# Mutating a minibinder against a nuclear transport factor 2 family protein

The surface covered by this 70-residue minibinder was a patch of aromatic and aliphatic side chains, bordered by a helix rich in positive charge, on a nuclear transport factor 2 family protein from Pseudomonadota. All structures and effects described here came from computation, and none was checked at the bench.

Target sequence: MTVDFDVVLKAFTDAVEAGDGEALAALFTPDGVYHGFYGASAGRHAIARMLEEEFWGHAEGFRWQMLDPVCDGEIGYARYLFSYDSKLPGVQGRTVLFDGMSQFTFEGNLIACYREQFNTGMAMAQLDFAPDRIAKHLKRRAAALKESSS

Starting binder: ESAEAAYERYRARAERVKRRRRAKGLPSEVDRKVEKALELYHKELKFLGFSAEEIAEILQEIVEEYEALE

Predicted starting complex, target first:
Amino acid sequence: MTVDFDVVLKAFTDAVEAGDGEALAALFTPDGVYHGFYGASAGRHAIARMLEEEFWGHAEGFRWQMLDPVCDGEIGYARYLFSYDSKLPGVQGRTVLFDGMSQFTFEGNLIACYREQFNTGMAMAQLDFAPDRIAKHLKRRAAALKESSS
Amino acid sequence: ESAEAAYERYRARAERVKRRRRAKGLPSEVDRKVEKALELYHKELKFLGFSAEEIAEILQEIVEEYEALE
């Protein structure tokens, strides 16, 4: 049975936009892993908690649009556009928009592993962080990658 | 140190500044703005995937500016 990737993507983005941790977690295998930018949530309970307590509620106005989906039944990719409204002082209410790439691996119809890449510097620039702070952030990410690859 | 631990440490440090400012009769509007800023930066930067160290540095800058207003 071939995974219906468009259906999974819609359920995924609907759950995230609603802050519905149980709905998001149900899309994953029991041992499934959601890889965030600086960490992983392993298992359905951790995934639900990540969405409801760590992701959703820290900002607002989430919109997540998946684009150009391609899936071979085992691995799926989609481009995305993501936006939210910032609550930070000085930019309160400003919409932050960035794009990225999502990777899904499947076991049957369920997500075994979710990963993504996006450019945090684009978000920081829209939030009026100083250029030196943006460069420092990206240098730290580069250093962390070098450490994990050696 | 986790981002949550850093937030609690700087929140406590800001609370001490608030007490000194109130003892001097200084306006409370700045105090509320700083409390909110610490919370909002902690939450939104964590959401954006900033490391605990980066979050701590930004929270420190906010508190140091607040201390300068005593």
């Amino acid at each position: 049975m071939t995974v219906d990737f468009d259906v999974v993507l819609k359920a995924f983005t609907d759950a995230v936009e609603a802050g519905d941790g149980e709905a998001l977690a149900a899309l994953f295998t029991p041992d499934g892993v959601y890889h965030g930018f600086y960490g992983a949530s392993a298992g359905r309970h951790a995934i639900a908690r990540m969405l409801e307590e760590e992701f959703w509620g820290h900002a607002e106005g989430f919109r997540w649009q998946m684009l150009d989906p391609v899936c071979d039944g085992e691995i799926g990719y989609a481009r995305y556009l993501f936006s939210y409204d910032s609550k930070l002082p000085g930019v309160q209410g400003r919409t932050v928009l960035f794009d990225g790439m999502s990777q899904f691996t499947f076991e049957g119809n369920l997500i075994a592993c979710y990963r993504e890449q996006f450019n945090t510097g684009m978000a920081m620039a829209q939030l009026d962080f100083a250029p030196d702070r943006i460069a420092k952030h990206l240098k730290r990410r580069a250093a962390a990658l070098k450490e994990s690859s050696s | 140190e986790s981002a949550e631990a850093a937030y609690e440490r700087y929140r406590a440090r800001a609370e001490r500044v608030k007490r000194r400012r109130r003892a001097k009769g200084l306006p409370s509007e700045v105090d509320r703005k700083v409390e909110k800023a610490l919370e909002l930066y902690h939450k939104e930067l964590k959401f954006l995937g900033f490391s605990a160290e980066e979050i701590a540095e930004i929270l420190q800058e906010i508190v140091e500016e607040y201390e300068a207003l005593e």

The binder's second helix lay against target Tyr84 and the loop from Ser86 to Pro89, while its third faced target Arg133, Lys136, His137 and Arg140. Each variant was made from the current lead, initially this starting design, and compared with it. Mutated positions always belong to the binder.

## Glu53 to Asp and Glu61 to Phe

The predicted effect of mutating Glu53 to Asp and Glu61 to Phe was strongly negative. These third-helix glutamates had formed salt bridges with target Arg140 and Arg133, respectively, and the variant could not be placed reliably. Shortening one acid and removing the other probably weakened the charge match, though their shares could not be separated.

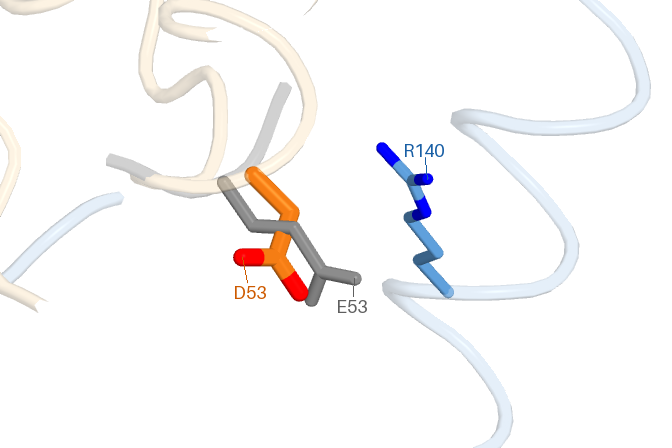
Glu53 to Asp beside target Arg140, with the old side chain gray, the new one orange and target residues blue. Throughout, dashed lines are the polar contacts of just the one model drawn; the text goes by what most predictions agree on, which may be fewer bonds.

## Glu53 to Asn

Mutating Glu53 to Asn alone had a negative predicted effect. Glutamate had both rested against target Arg140 and paired with its charge, whereas the shorter, neutral asparagine only grazed it. Reach, charge or both may have mattered.

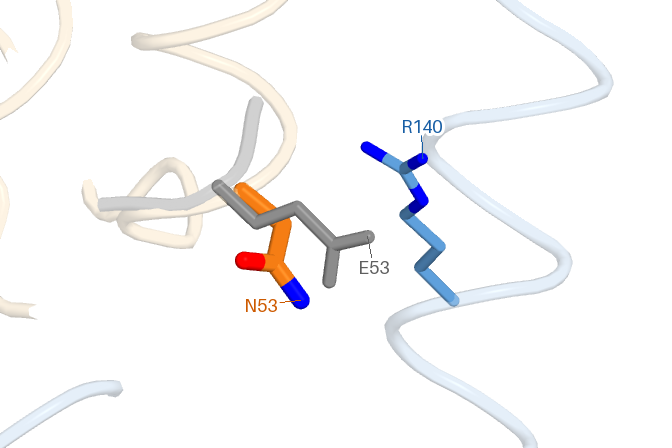
Glu53 to Asn next to target Arg140.

## Lys46 to Ala, Phe47 to Tyr, Gly49 to Val and Glu57 to Lys

Together, Lys46 to Ala, Phe47 to Tyr, Gly49 to Val and Glu57 to Lys had a large negative predicted effect, leaving no dependable binding mode. Binder Lys46 had paired with target Glu54, Phe47 had sat among target Phe55, Phe62, Phe82 and Tyr84, and Gly49 had made little contact. Binder Glu57 had bridged target Arg133, Lys136 and Arg140, so repulsion of the new lysine was one plausible cause.

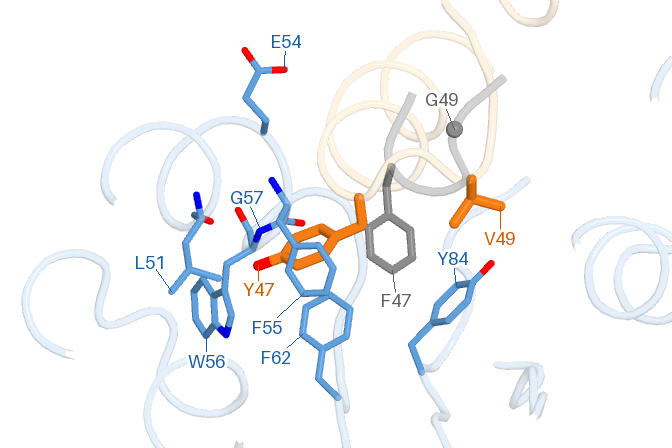
Phe47 to Tyr and Gly49 to Val, overlaid on the earlier pose near target Phe55, Phe62 and Tyr84.

## Glu44 to Phe

For Glu44 to Phe, the predicted effect was sharply negative. From the second helix, this glutamate had hydrogen-bonded to target Tyr84, Ser86 and the backbone of Lys87 while lying against Leu88. A phenyl ring cannot replace those bonds, which probably explains why the binder's position became uncertain.

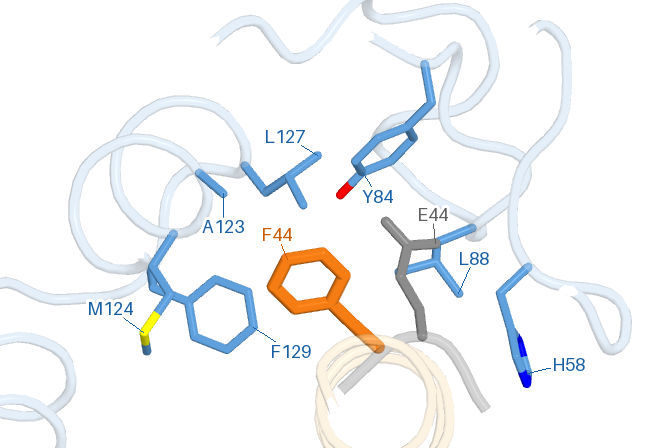
Glu44 to Phe among target His58, Tyr84 and Leu88.

## Glu44 to Lys

Glu44 to Lys produced a strongly negative predicted effect, again without a trustworthy complex. Lysine is polar, but its amine donates hydrogen bonds where a carboxylate accepts them. The target's hydroxyls and backbone here seemed to call for an acceptor.

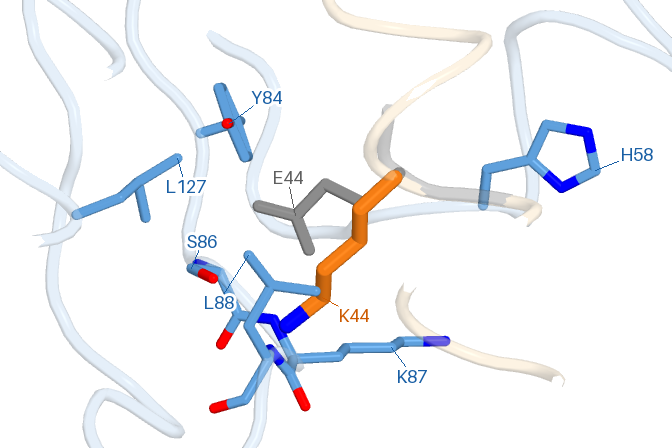
Glu44 to Lys, overlaid on the earlier pose beside target Tyr84, Ser86 and Lys87.

## Leu40 to Met, Tyr41 to Thr, Glu44 to Val and Leu45 to Val

The variant combining Leu40 to Met, Tyr41 to Thr, Glu44 to Val and Leu45 to Val had a heavily negative predicted effect. Binder Leu40 and Tyr41 had covered the target loop from Lys87 to Pro89, and Leu45 had touched target Phe129. No convincing arrangement remained. Losing Glu44 might have sufficed, although the new β-branched residues also tend to suit helices poorly.

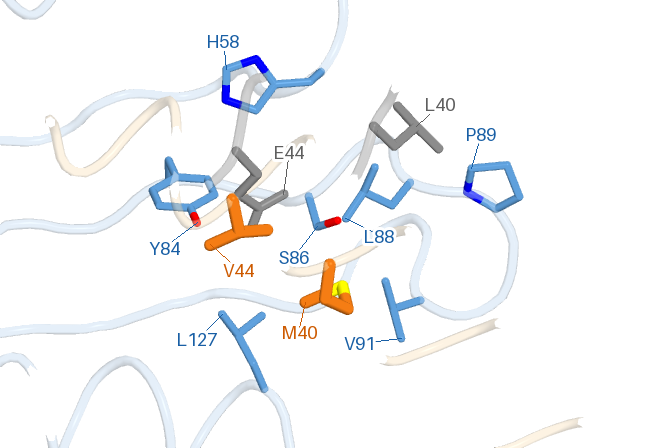
Glu44 to Val and Leu40 to Met near target Tyr84, Ser86, Leu88 and Pro89.

## Tyr41 to Phe, Leu45 to Gln, Glu54 to Val and Ile58 to Val

A large negative predicted effect followed Tyr41 to Phe, Leu45 to Gln, Glu54 to Val and Ile58 to Val, and the binder could not be located with confidence. Valine could not keep binder Glu54's hydrogen bond to target His137. The set also put a polar group where Leu45 had met target Phe129 and trimmed the side chain against target Arg133, so several losses may have added up.

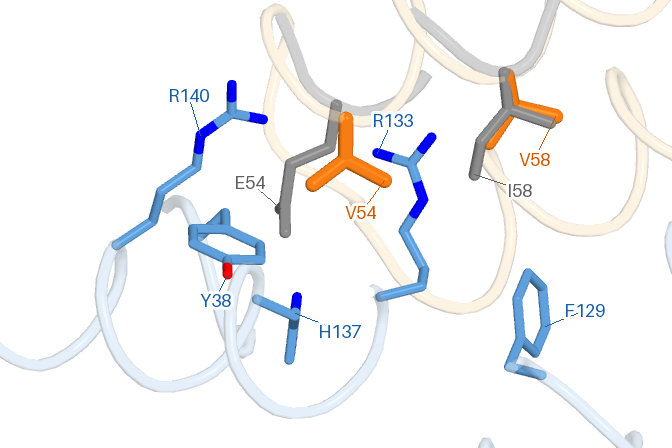
Glu54 to Val and Ile58 to Val, overlaid on the earlier pose by target Arg133, His137 and Arg140.

## Tyr10 to Leu and Phe50 to Leu

With Tyr10 to Leu and Phe50 to Leu, the predicted effect was positive, and this variant became the current lead. Position 10, in the first helix, had no lasting target contact before or after. In the loop between the second and third helices, Leu50 lay against target Met124 and His137 just as phenylalanine had. The contacts did not explain the gain or show which mutation supplied it.

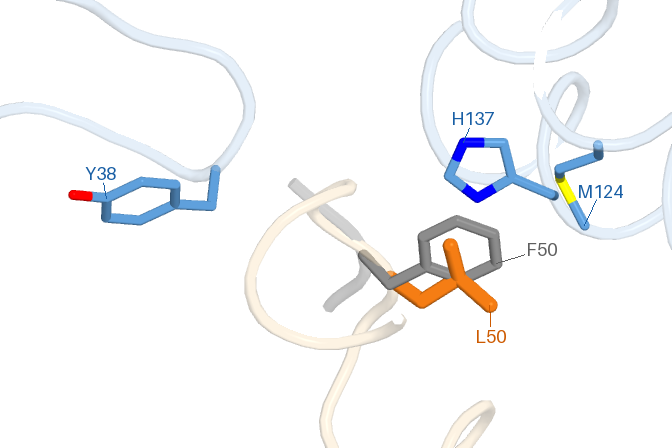
Phe50 to Leu with target Tyr38, Met124 and His137.

## Glu54 to Asp

Shortening Glu54 to Asp had a positive predicted effect, and the mutation was carried forward. Aspartate kept the hydrogen bond to target His137 and turned a simple contact with Arg140 into a salt bridge, suggesting that the shorter chain placed its carboxylate better. Elsewhere, binder Tyr41 reached target Phe129, and binder Leu48 exchanged target Phe98 for Ala123.

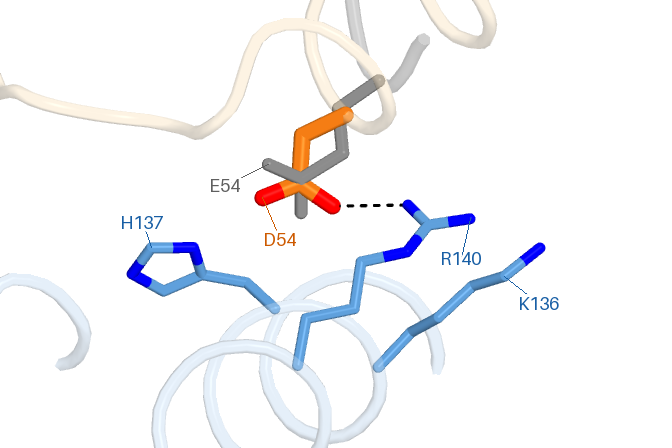
Glu54 to Asp facing target Lys136, His137 and Arg140.

## Glu44 to Arg, Phe47 to Tyr, Glu53 to Ser and Asp54 to Pro

The predicted effect was severely negative for Glu44 to Arg, Phe47 to Tyr, Glu53 to Ser and Asp54 to Pro, and no credible complex emerged. This set removed the carboxylate at target Tyr84 and Ser86, along with the acids paired with Arg140. It also brought a hydroxyl to the target's aromatic cluster and a proline into the binder's third helix. Any of these could have contributed.

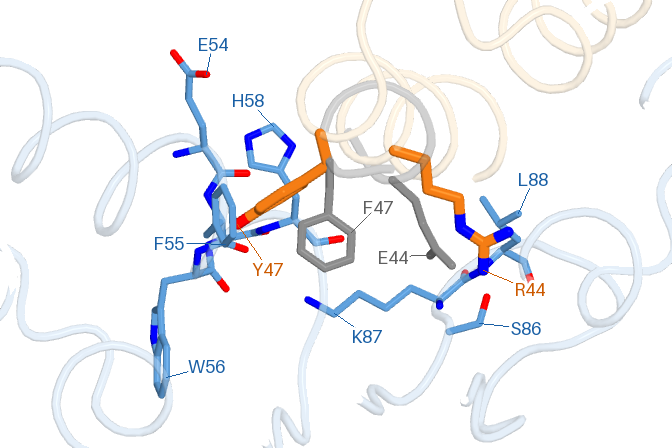
Glu44 to Arg and Phe47 to Tyr, overlaid on the earlier pose near target Phe55, His58 and Ser86.

## Leu48 to Ile

Leu48 to Ile was essentially neutral in its predicted effect and was not adopted. At the end of the second helix, isoleucine kept leucine's contacts with target Tyr84 and Ala123 and added packing and a backbone hydrogen bond with Thr120. Binder Tyr41 lost target Phe129, however, and binder Leu50 lost target His137, perhaps cancelling the gain.

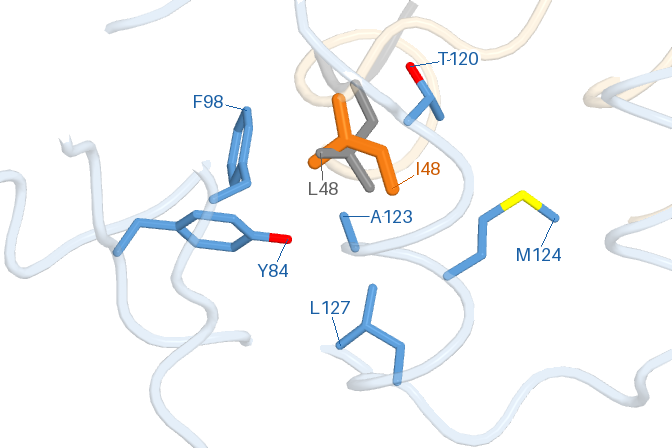
Leu48 to Ile among target Tyr84, Thr120 and Ala123.

## Leu26 to Lys, His42 to Leu, Leu48 to Ile and Gly49 to Lys

Combining Leu26 to Lys, His42 to Leu, Leu48 to Ile and Gly49 to Lys gave a positive predicted effect and a new current lead. Positions 26 and 42 had no persistent target contacts, and Ile48 kept leucine's partners. Where glycine had only brushed the target, Lys49 lay against Phe37 and Phe118, made a backbone hydrogen bond to Tyr38 and formed a salt bridge with target Glu54. That made it the likeliest contributor, although it was never tried alone.

Binder Lys46 meanwhile traded its salt bridge with target Glu54 for a hydrogen bond to the backbone of target Glu53. The binder's own Glu53 lost its salt bridge with target Arg140, and Leu40 slipped off target Pro89.

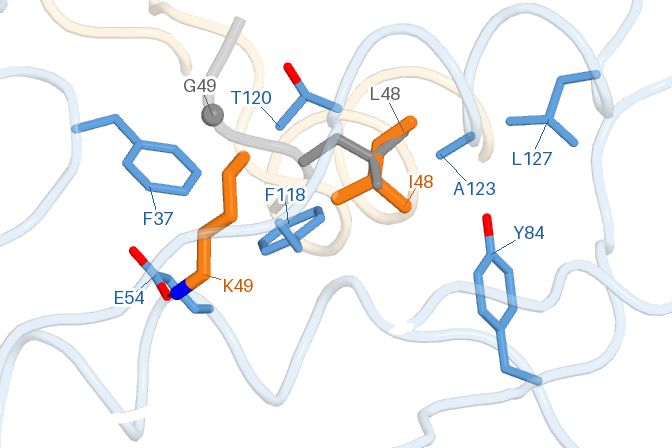
Leu48 to Ile and Gly49 to Lys with target Phe37, Glu54, Tyr84 and Phe118.

## Glu44 to Gln and Leu50 to Asn

Glu44 to Gln with Leu50 to Asn had a strongly negative predicted effect, leaving the binder's placement unresolved. Glutamine keeps glutamate's shape but loses the charge and swaps an acceptor for a donor, which probably disturbed the bonds around target Ser86. Asparagine also put a polar group where leucine had met target Met124, so neither mutation could be singled out.

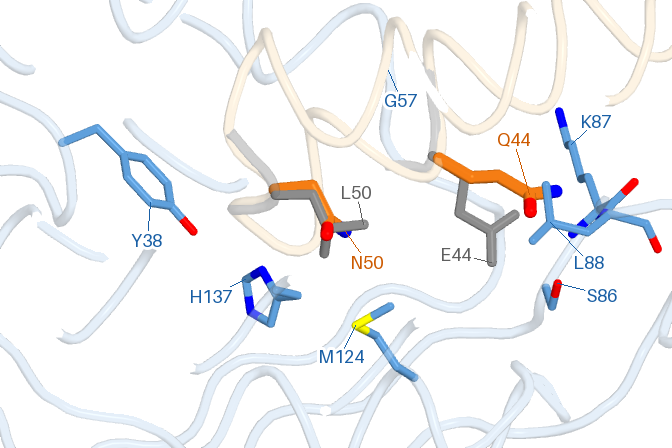
Glu44 to Gln and Leu50 to Asn, overlaid on the earlier pose near target Ser86, Lys87, Met124 and His137.

## Ala37 to Asn and Tyr41 to Phe

Ala37 to Asn and Tyr41 to Phe together had a negligible predicted effect, so the current lead stayed. In the second helix, Asn37 settled against target Pro89, which alanine had scarcely reached. Phe41 held target Leu88 and Pro89 but lost Phe129, and binder Leu40 left target Lys87. The tyrosine hydroxyl appeared dispensable, at least in this pairing.

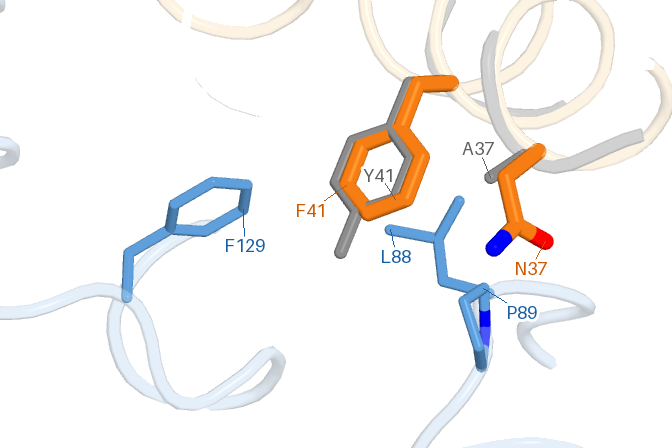
Tyr41 to Phe and Ala37 to Asn by target Leu88, Pro89 and Phe129.

## Phe47 to Val and Leu50 to Tyr

Mutating Phe47 to Val and Leu50 to Tyr had a large negative predicted effect, with no well-defined complex. Valine was probably too small for the space that the ring had occupied among target His58, Phe62, Phe82 and Tyr84. Tyrosine may also have fitted poorly against target Met124 and His137, though the similar phenylalanine had been accommodated earlier.

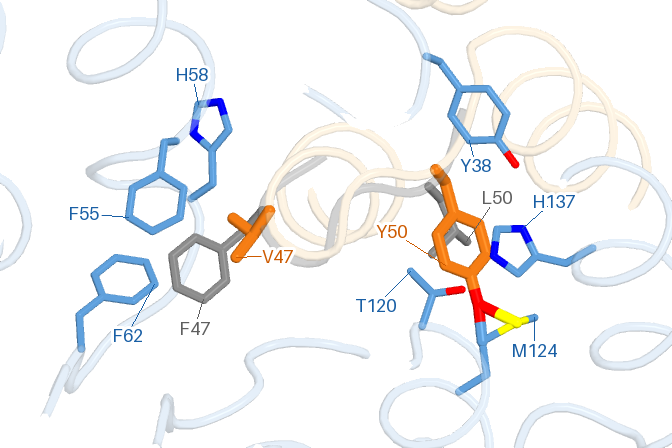
Phe47 to Val and Leu50 to Tyr with target His58, Phe62, Met124 and His137.

## Lys26 to Leu, Ile48 to Leu, Lys49 to Gly and Glu65 to Ala

For Lys26 to Leu, Ile48 to Leu, Lys49 to Gly and Glu65 to Ala, the predicted effect was negative. Positions 26 and 65 had no regular target partners, and Leu48 matched isoleucine's contacts, but glycine gave up Lys49's hold on target Phe37, Tyr38, Glu54 and Phe118. Binder Lys46 and Ser51 also lost contacts. Restoring binder Leu40 to target Pro89 and binder Glu53's salt bridge to target Arg140 did not compensate. This supported a role for Lys49 without isolating it.

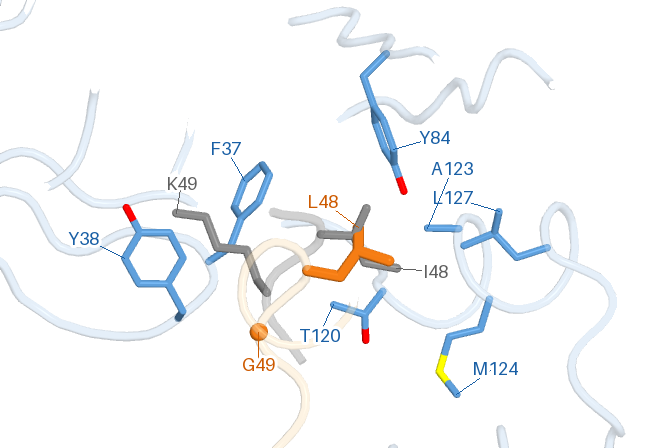
Ile48 to Leu and Lys49 to Gly near target Phe37, Tyr38, Tyr84 and Ala123.

## Phe47 to Arg and Leu50 to Phe

The predicted effect of Phe47 to Arg with Leu50 to Phe was strongly negative. Arg47 touched target Ala59 and Tyr84 but abandoned His58, Phe62 and Phe82. Phe50 kept target Met124, lost His137 and gained a backbone hydrogen bond to Tyr38, while binder residues 46, 48 and 49 each shed contact. Since earlier leads had tolerated Phe50, placing a charge at the aromatic cluster seemed the greater problem.

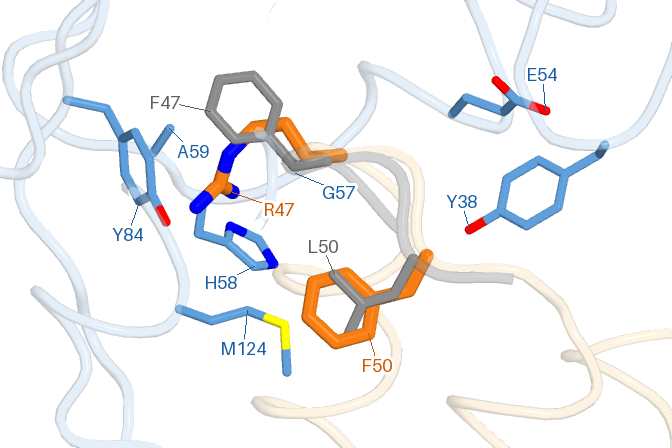
Phe47 to Arg and Leu50 to Phe with target Tyr38, Ala59, Tyr84 and Met124.

## The resulting design and the target's preferences

The best design overall carried Tyr10 to Leu, Leu26 to Lys, His42 to Leu, Leu48 to Ile, Gly49 to Lys, Phe50 to Leu and Glu54 to Asp. Their combined predicted effect was strongly positive, and the interface was modelled with confidence, although binder Glu4 lay close to the like-charged target Glu53.

Final binder: ESAEAAYERLRARAERVKRRRRAKGKPSEVDRKVEKALELYLKELKFIKLSAEDIAEILQEIVEEYEALE

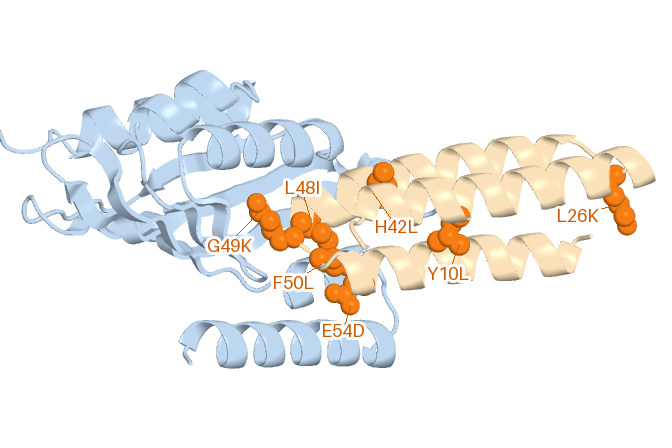
The whole final complex, with the target pale blue, the binder pale orange and side chains that differ from the start as orange spheres.

The predictions favored glutamate at binder position 44, hydrogen-bonded to target Tyr84, Ser86 and the Lys87 backbone, and phenylalanine at 47 in the target's aromatic cluster. Every variant replacing either fared far worse, though position 47 was never changed alone. Around them, the models favored an aromatic ring at 41, leucine or isoleucine at 48 and leucine at 50. Lysine at 49 appeared to suit the target's Phe37 and Phe118 with its aliphatic chain and target Glu54 with its amine.

Opposite the target's basic helix, the predictions favored an acidic face, with aspartate at binder position 54 and glutamates at 53, 57 and 61. They argued against neutralizing or reversing those charges, removing the carboxylate at 44, or putting a small or charged side chain at 47.